# Fitting a nanobody to an MmcQ/YjbR family protein

A tryptophan on a beta strand marked the site, in company with an isoleucine, another tryptophan and several lysines and arginines. This surface belonged to our target, an MmcQ/YjbR family DNA-binding protein from Rhizobiaceae.

The target sequence was: MRTEDLEKRALGLPGAVESAHFGKRDFRVGNRIFMSLPEAGRAVVKFTPDQQKLFLETEPGVCAAVPGGWGLKGWTSVYFADADEDIIGHVMDTAWRNVAPKTLIKTTAGD

The binder, a nanobody, started as: QVQLVESGGGLVQAGGSLRLSCTASGYTYGITYMAWYRQAPGKERELVAAISRDGDTRYADSVKGRFTISRDNTKNTVSLQMDSLKPEDTAVYYCNADDLDPDTAEVNEFWGQGTQVTVSS

In silico complex, binder last:
Amino acid sequence: MRTEDLEKRALGLPGAVESAHFGKRDFRVGNRIFMSLPEAGRAVVKFTPDQQKLFLETEPGVCAAVPGGWGLKGWTSVYFADADEDIIGHVMDTAWRNVAPKTLIKTTAGD
Amino acid sequence: QVQLVESGGGLVQAGGSLRLSCTASGYTYGITYMAWYRQAPGKERELVAAISRDGDTRYADSVKGRFTISRDNTKNTVSLQMDSLKPEDTAVYYCNADDLDPDTAEVNEFWGQGTQVTVSS
Repeated sequence: MRTEDLEKRALGLPGAVESAHFGKRDFRVGNRIFMSLPEAGRAVVKFTPDQQKLFLETEPGVCAAVPGGWGLKGWTSVYFADADEDIIGHVMDTAWRNVAPKTLIKTTAGD
Repeated sequence: QVQLVESGGGLVQAGGSLRLSCTASGYTYGITYMAWYRQAPGKERELVAAISRDGDTRYADSVKGRFTISRDNTKNTVSLQMDSLKPEDTAVYYCNADDLDPDTAEVNEFWGQGTQVTVSS
């Protein structure tokens, strides 16, 4: 998955905006970060610790815990370059739902 | 709450040097970016230089080659070495920092009070 495709998918999420802080890019909803791009080919997303555990078991070639205390809180590296787009879409949706305002989550059809 | 404490401003002749310093006091989760902005009278505040926790830097075109930003992550201190100063560099310089809450993912932005830099011809 190319970086351009990742960006387009992130910005397609309701209320998502990109912030360009000082040469590092992140994606926010309600001023909370759901994904950042610290370097080429690696994103970092906000999971809960339980979600991280699940993704590390099911997607061990794509997901890895961020080292240290941030990883213990669920922040997870995502190596998206060779990953299935459907997996990356699920990763983003999960991270976005963790930080999006509940009212915004409920405005989707059928929720 | 984080407080940013600046020092090192003052009056200097054109061609001279100053070193600004800014320390974040209080508890931080992990400051992701530290930066210097400046504001001259009647102008908008503009970015001068920024540095990430990983050491990646960005400079305004007007200061490249003359200014050097650095940080000490252990002390949460950012410094701006300003060489070859010009009268156009005269401004109030503000320290700025972003601290990311790892539990809520909310970004908390902090600003210093500003320090005056005056460059006489």

Numbering ran sequentially along each chain, without an antibody scheme, and CDR1 to CDR3 denoted the binder's recognition loops. A script chose the changes, applying each step to the running best. All structures and binding effects here were computed, and none was measured.

## Step 1: S52->Y

Binder S52, in CDR2, had no lasting contact with the target. With tyrosine there, predicted binding was about the same, and the starting design stayed. The ring lay against target G23 and R25, and the residue hydrogen-bonded to the backbone of G23 and K24, so new contacts alone did not ensure a gain.

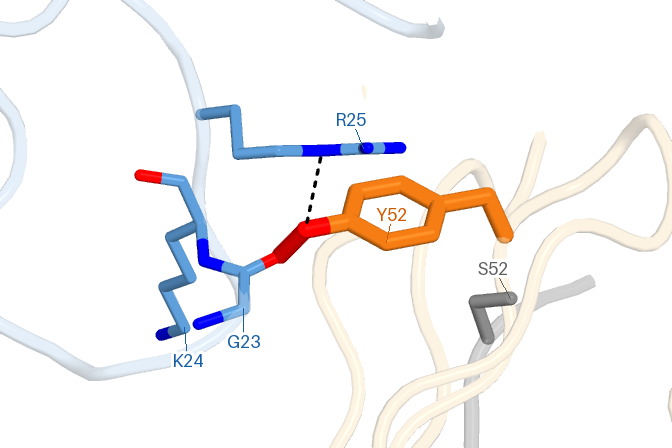
S52->Y is shown beside target G23, K24 and R25, with the old side chain gray, the new one orange and target residues blue. Dashes in these pictures mark polar contacts in a single prediction; the text follows the consensus of the predictions, so the two can differ.

## Step 2: S52->Y, D98->E, E106->Y

The same tyrosine returned with two CDR3 changes. D98 had hydrogen-bonded to target H21, and E106 had rested on target R32. Computed binding went up, and all three changes entered the running best.

E98 kept its hydrogen bond and added a salt bridge to target R28. Y106 covered target N31 and R32, while Y52 bonded to the backbone of target H21 and leaned on K24. Elsewhere, binder D54 paired with target K24, and binder T104 gained a backbone hydrogen bond with target R32. Glutamate's longer reach may have helped, but neither CDR3 change was tested alone.

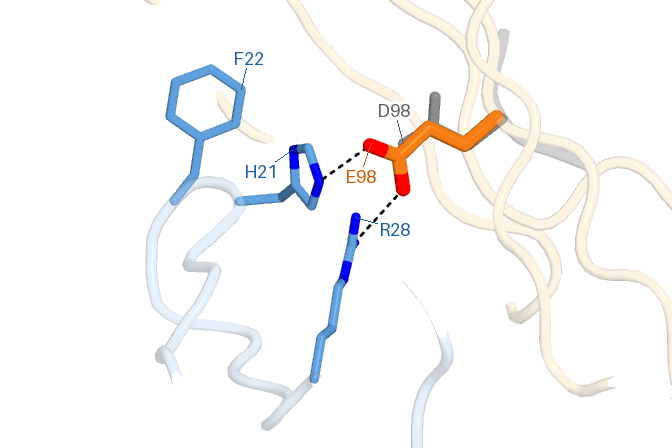
D98->E is shown with target H21, F22 and R28.

## Step 3: Y33->S, Y52->S, A105->M

Y33, in CDR1, had rested on target H21, and Y52 had engaged target H21 and K24. A105, in CDR3, had nestled against target R32, I33 and W75, bonding backbone to backbone with I33. Predicted binding was weaker, and the set was dropped.

S33 hydrogen-bonded to target H21, and S52 touched only target K24. M105 kept the backbone bond and reached target K46 and V99, but binder L100 lost target W70 and binder P102 lost target K73. Methionine may have displaced the loop, although removing two aromatic rings could also have mattered.

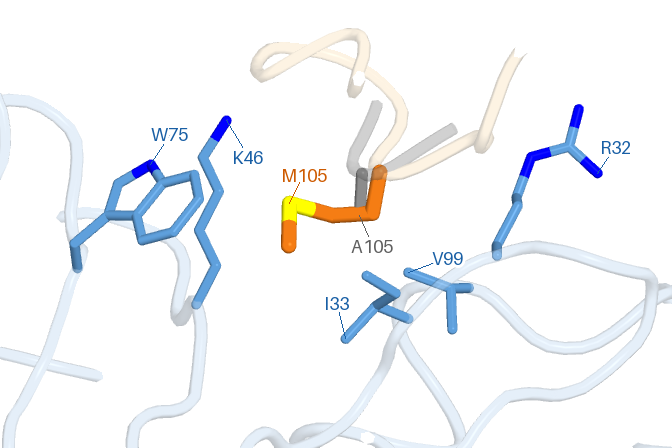
A105->M is shown among target R32, I33, K46, W75 and V99.

## Step 4: Y52->Q, D56->H, L100->I

In CDR2, Y52 had contacted target H21 and K24, and D56 had formed a salt bridge with that lysine. L100, in CDR3, had lain against target I33, W70 and W75. Computed binding hardly moved, and the running best stood.

Q52 and H56 only grazed the target, and I100 no longer reached target W75. Target K24 also lost its bridge to binder D54 but gained one to binder E98, which perhaps compensated.

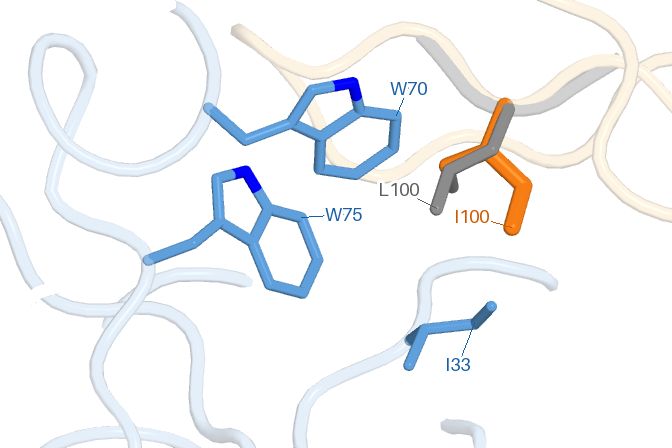
L100->I is shown against target I33, W70 and W75.

## Step 5: A105->E

Here the alanine tucked against target R32, I33 and W75 changed alone. The calculation strongly disfavored glutamate, so alanine stayed. No reliable binding arrangement emerged. Despite the positive residues nearby, a carboxylate probably sat poorly against the nonpolar isoleucine and tryptophan.

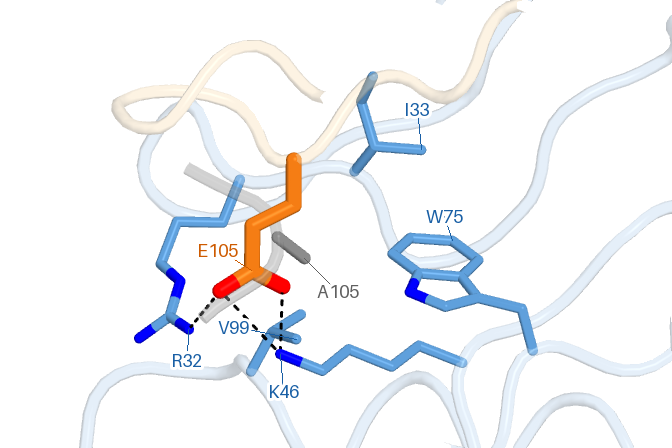
A105->E is shown with target R32, I33, K46, W75 and V99.

## Step 6: V107->E

V107, in CDR3, had touched target R28 and I33 and paired its backbone with that of target N31. Predicted binding was far weaker, and the change was discarded. The binder could not be placed with confidence. A neighboring arginine apparently could not repay the cost of putting charge into a hydrophobic contact.

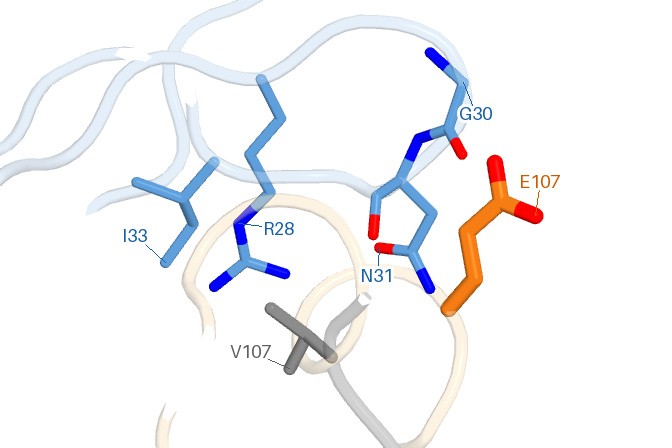
V107->E is overlaid on the earlier design's pose, beside target R28, G30, N31 and I33.

## Step 7: T104->I

T104, also in CDR3, had hydrogen-bonded to target R32 through both backbone and side chain. Computed binding went down sharply, and threonine remained. The complex was too uncertain to read contacts from. Losing the hydroxyl, or adding bulk within the loop, might have been responsible.

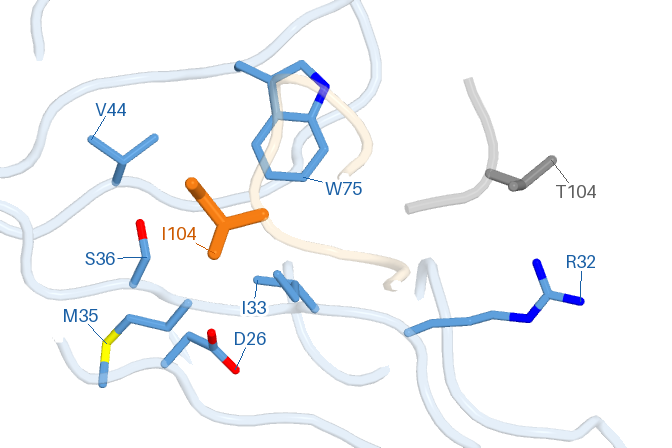
T104->I is overlaid on the earlier pose, with target residues including R32, I33 and W75.

## Step 8: A105->V

This change added just two methyl groups to the alanine facing target R32, I33 and W75. It was predicted to be very harmful and was not kept. No dependable pose was found. Size alone seemed an incomplete explanation, since the larger methionine had still docked. Valine branches right beside the backbone, and may have crowded the pairing with target I33.

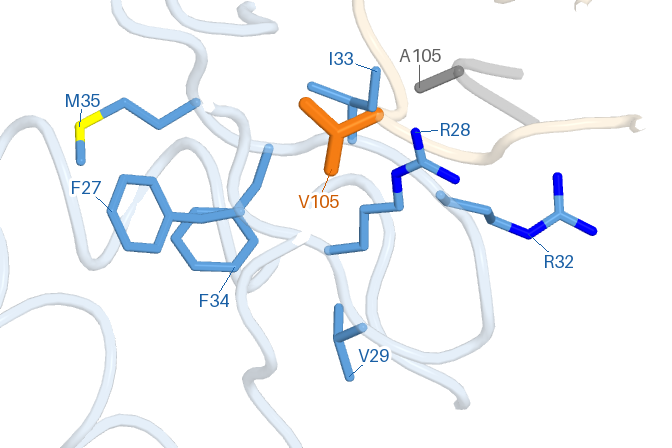
A105->V is overlaid on the earlier pose, with target residues including R28, R32, I33 and F34.

## Step 9: L100->A, P102->E, Y106->Q

Within CDR3, L100 had contacted target I33, W70 and W75, and Y106 had covered target N31 and R32. P102 had rested on target W70 and K73, with a backbone hydrogen bond to W75. The trio was heavily disfavored by the calculation and set aside.

The binder found no clear placement. Stripping so much nonpolar surface from the loop was a plausible cause, though no single change could be blamed.

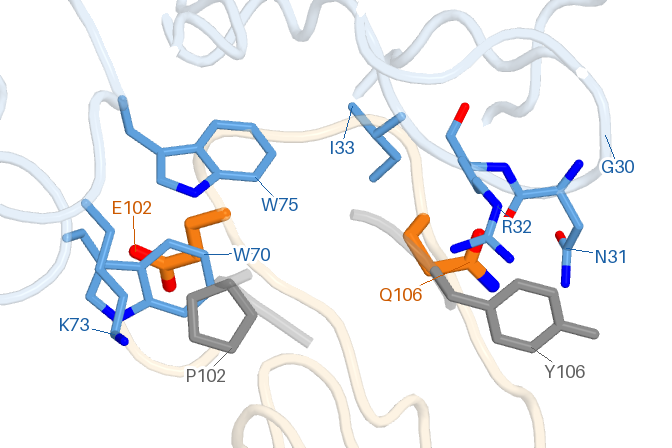
P102->E and Y106->Q are overlaid on the earlier pose, with target residues including N31, R32, W70, K73 and W75.

## Step 10: D103->N, T104->N, A105->P

Along CDR3, D103 had formed a salt bridge with target K73, T104 had bonded to target R32, and A105 had paired with the backbone of target I33. Predicted binding fell steeply, leaving the running best in place.

The modelled complex was unreliable. Proline lacks a backbone amide hydrogen, and N103 lacked the charge for a salt bridge, but these possible costs could not be separated from the change at 104.

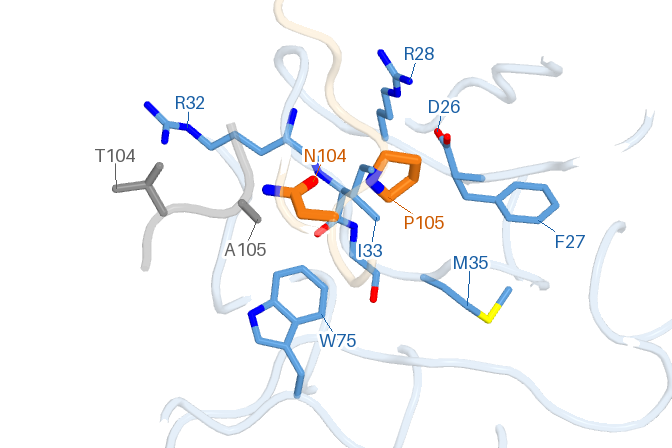
A105->P and T104->N are overlaid on the earlier pose, with target residues including R32, I33 and W75.

## Step 11: R58->G

R58, in CDR2, had lain against target F22 and hydrogen-bonded to its backbone. With glycine, predicted binding was stronger, and the change joined the running best.

G58 merely brushed target F22, so the contacts did not explain the gain. Removing a positive charge near a basic surface, or freeing the backbone, might have helped.

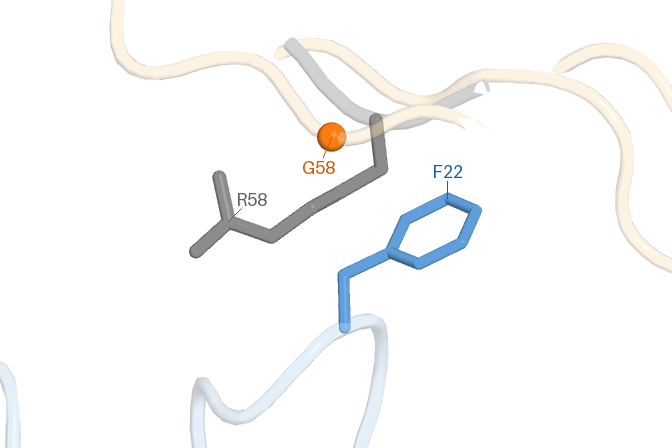
R58->G is shown beside target F22.

## Step 12: V107->W

The valine that touched target R28 and I33 and bonded to N31 now became a large aromatic residue. Computed binding dropped a long way, and valine was retained. No trustworthy pose resulted. Together with step 6, this suggested that the position needed a side chain both nonpolar and compact.

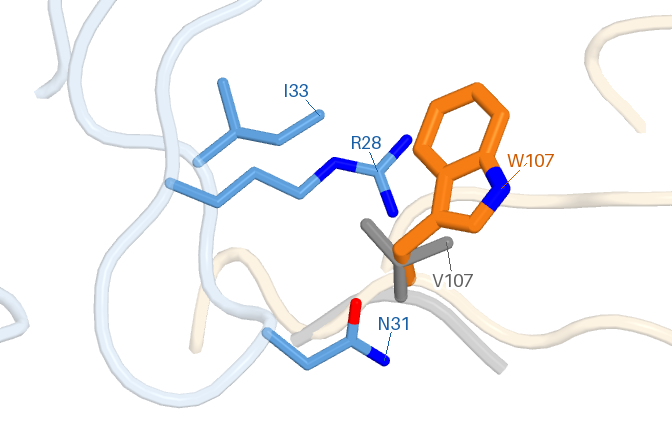
V107->W is shown with target R28, N31 and I33.

## Step 13: Y52->R, P102->N, T104->I

Y52 had engaged target H21 and K24, and P102 had met target W70, K73 and W75. T104 by now only skimmed target R32 and V99. Predicted binding was much weaker, and none of the changes was kept.

No convincing complex formed in the model. T104->I had been very harmful to predicted binding on its own and might have sufficed here, although the added charge and lost proline were also suspects.

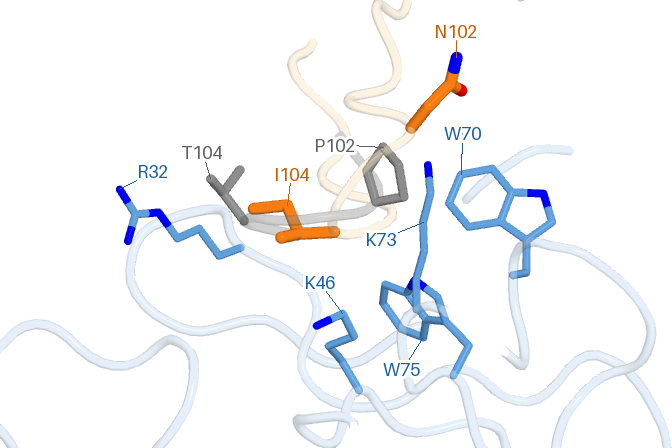
P102->N and T104->I are shown with target R32, K46, W70, K73 and W75.

## Step 14: T32->N

Binder T32, in CDR1, had made no persistent target contact. The change was predicted to be harmless, but brought no gain and was not adopted. Asparagine found no steady partner either, which probably explained the indifference.

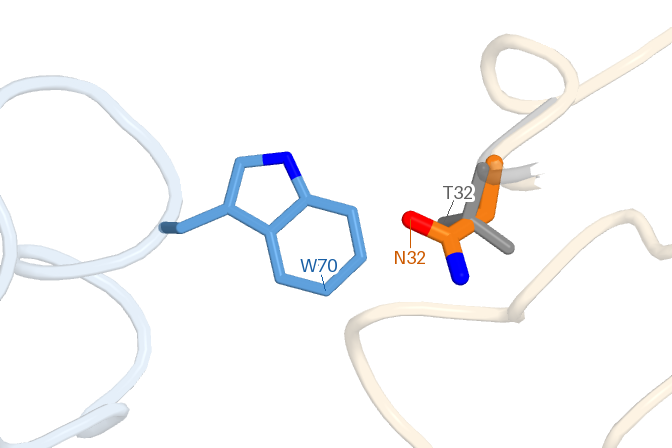
T32->N is shown with target W70.

## Step 15: Y33->F

Binder Y33 had both pressed against and hydrogen-bonded to target H21. Without its hydroxyl, computed binding held level, and the running best kept tyrosine. F33 still lay on the histidine, suggesting that the hydrogen bond was dispensable.

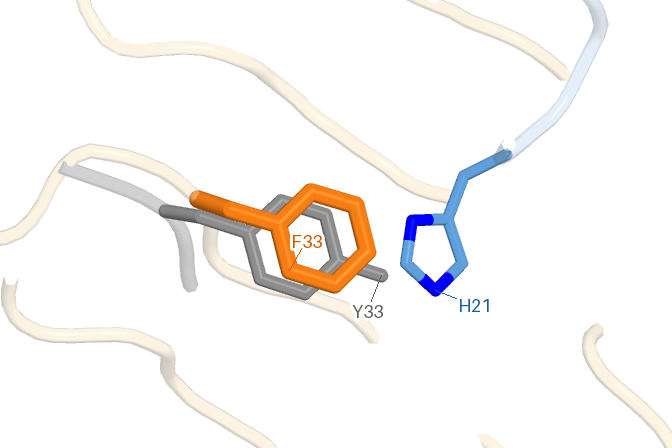
Y33->F is shown against target H21.

## Step 16: Y59->S

Y59, in CDR2, had made only glancing contact with target F22. The calculation neither favored nor disfavored serine, so tyrosine stayed. S59 was just as marginal, and the ring seemed to have contributed little to the interface.

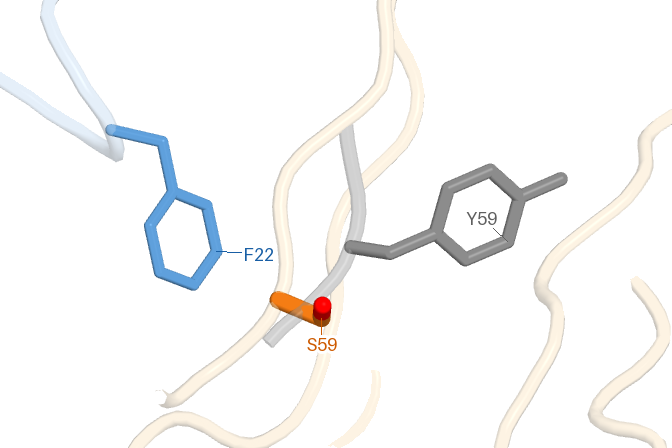
Y59->S is shown near target F22.

## Step 17: Y33->F, A50->I, R53->I

Y33 had engaged target H21, while in CDR2 A50 had touched target F22 and R53 had grazed target W70. Predicted binding was essentially unchanged, as was the running best.

F33 remained on target H21, I50 spanned target H21 and F22, and I53 had no regular partner. This region appeared to accept extra nonpolar bulk without rewarding it.

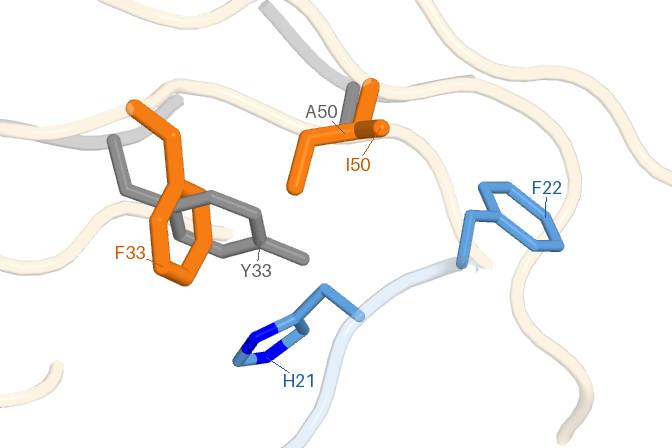
A50->I and Y33->F are shown with target H21 and F22.

## Step 18: G30->S

Binder G30, in CDR1, had lacked any stable target contact. Computed binding stayed about where it was, and the change was not carried forward. Serine reached target W70, but the touch was presumably too light to matter.

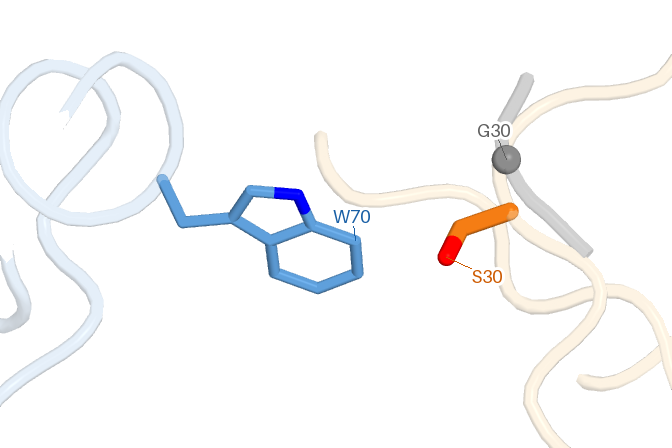
Binder G30->S is shown beside target W70.

## What the predictions favored

The overall best design was the one from step 11: QVQLVESGGGLVQAGGSLRLSCTASGYTYGITYMAWYRQAPGKERELVAAIYRDGDTGYADSVKGRFTISRDNTKNTVSLQMDSLKPEDTAVYYCNAEDLDPDTAYVNEFWGQGTQVTVSS

It carried S52->Y, R58->G, D98->E and E106->Y. Its predicted binding was far stronger than that of the start, with moderate confidence in the modelled interface.

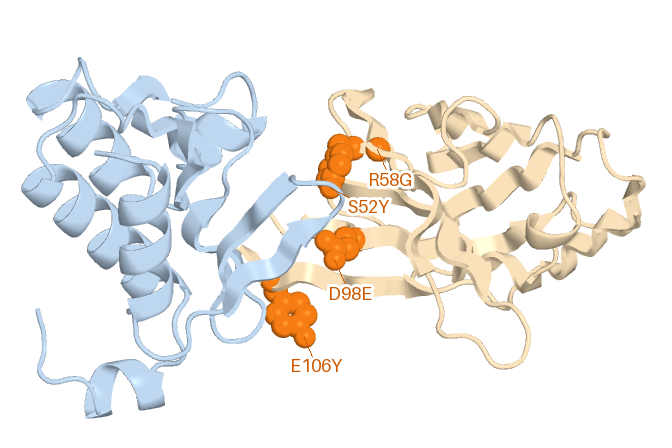
The whole final complex is shown with the target pale blue, the binder pale orange and side chains that differ from the start as orange spheres.

The predictions favored a closely fitted CDR3. Binder A105 and V107 paired their backbones with target I33 and N31, and alanine and valine fared best among the residues tried there. Nonpolar L100 and P102 lay in the patch around target W70 and W75, and aromatic Y106 covered target N31 and R32. Acidic side chains met the surrounding positive charges: E98 with target R28, D103 with target K73, and D54 and D56 with target K24.

The contacts around target H21, F22 and K24 looked more forgiving. Binder Y33, A50 and Y52 tolerated substitutions there, framework L47 went untested, and glycine was favored over arginine at 58.

The calculations argued against negative charge at 105 or 107, branching at 105, a bulky ring at 107 and isoleucine at 104. Combinations that replaced P102 or D103 also fared badly. Above all, they favored compact, nonpolar side chains against target I33, with acidic partners kept for the basic residues around it.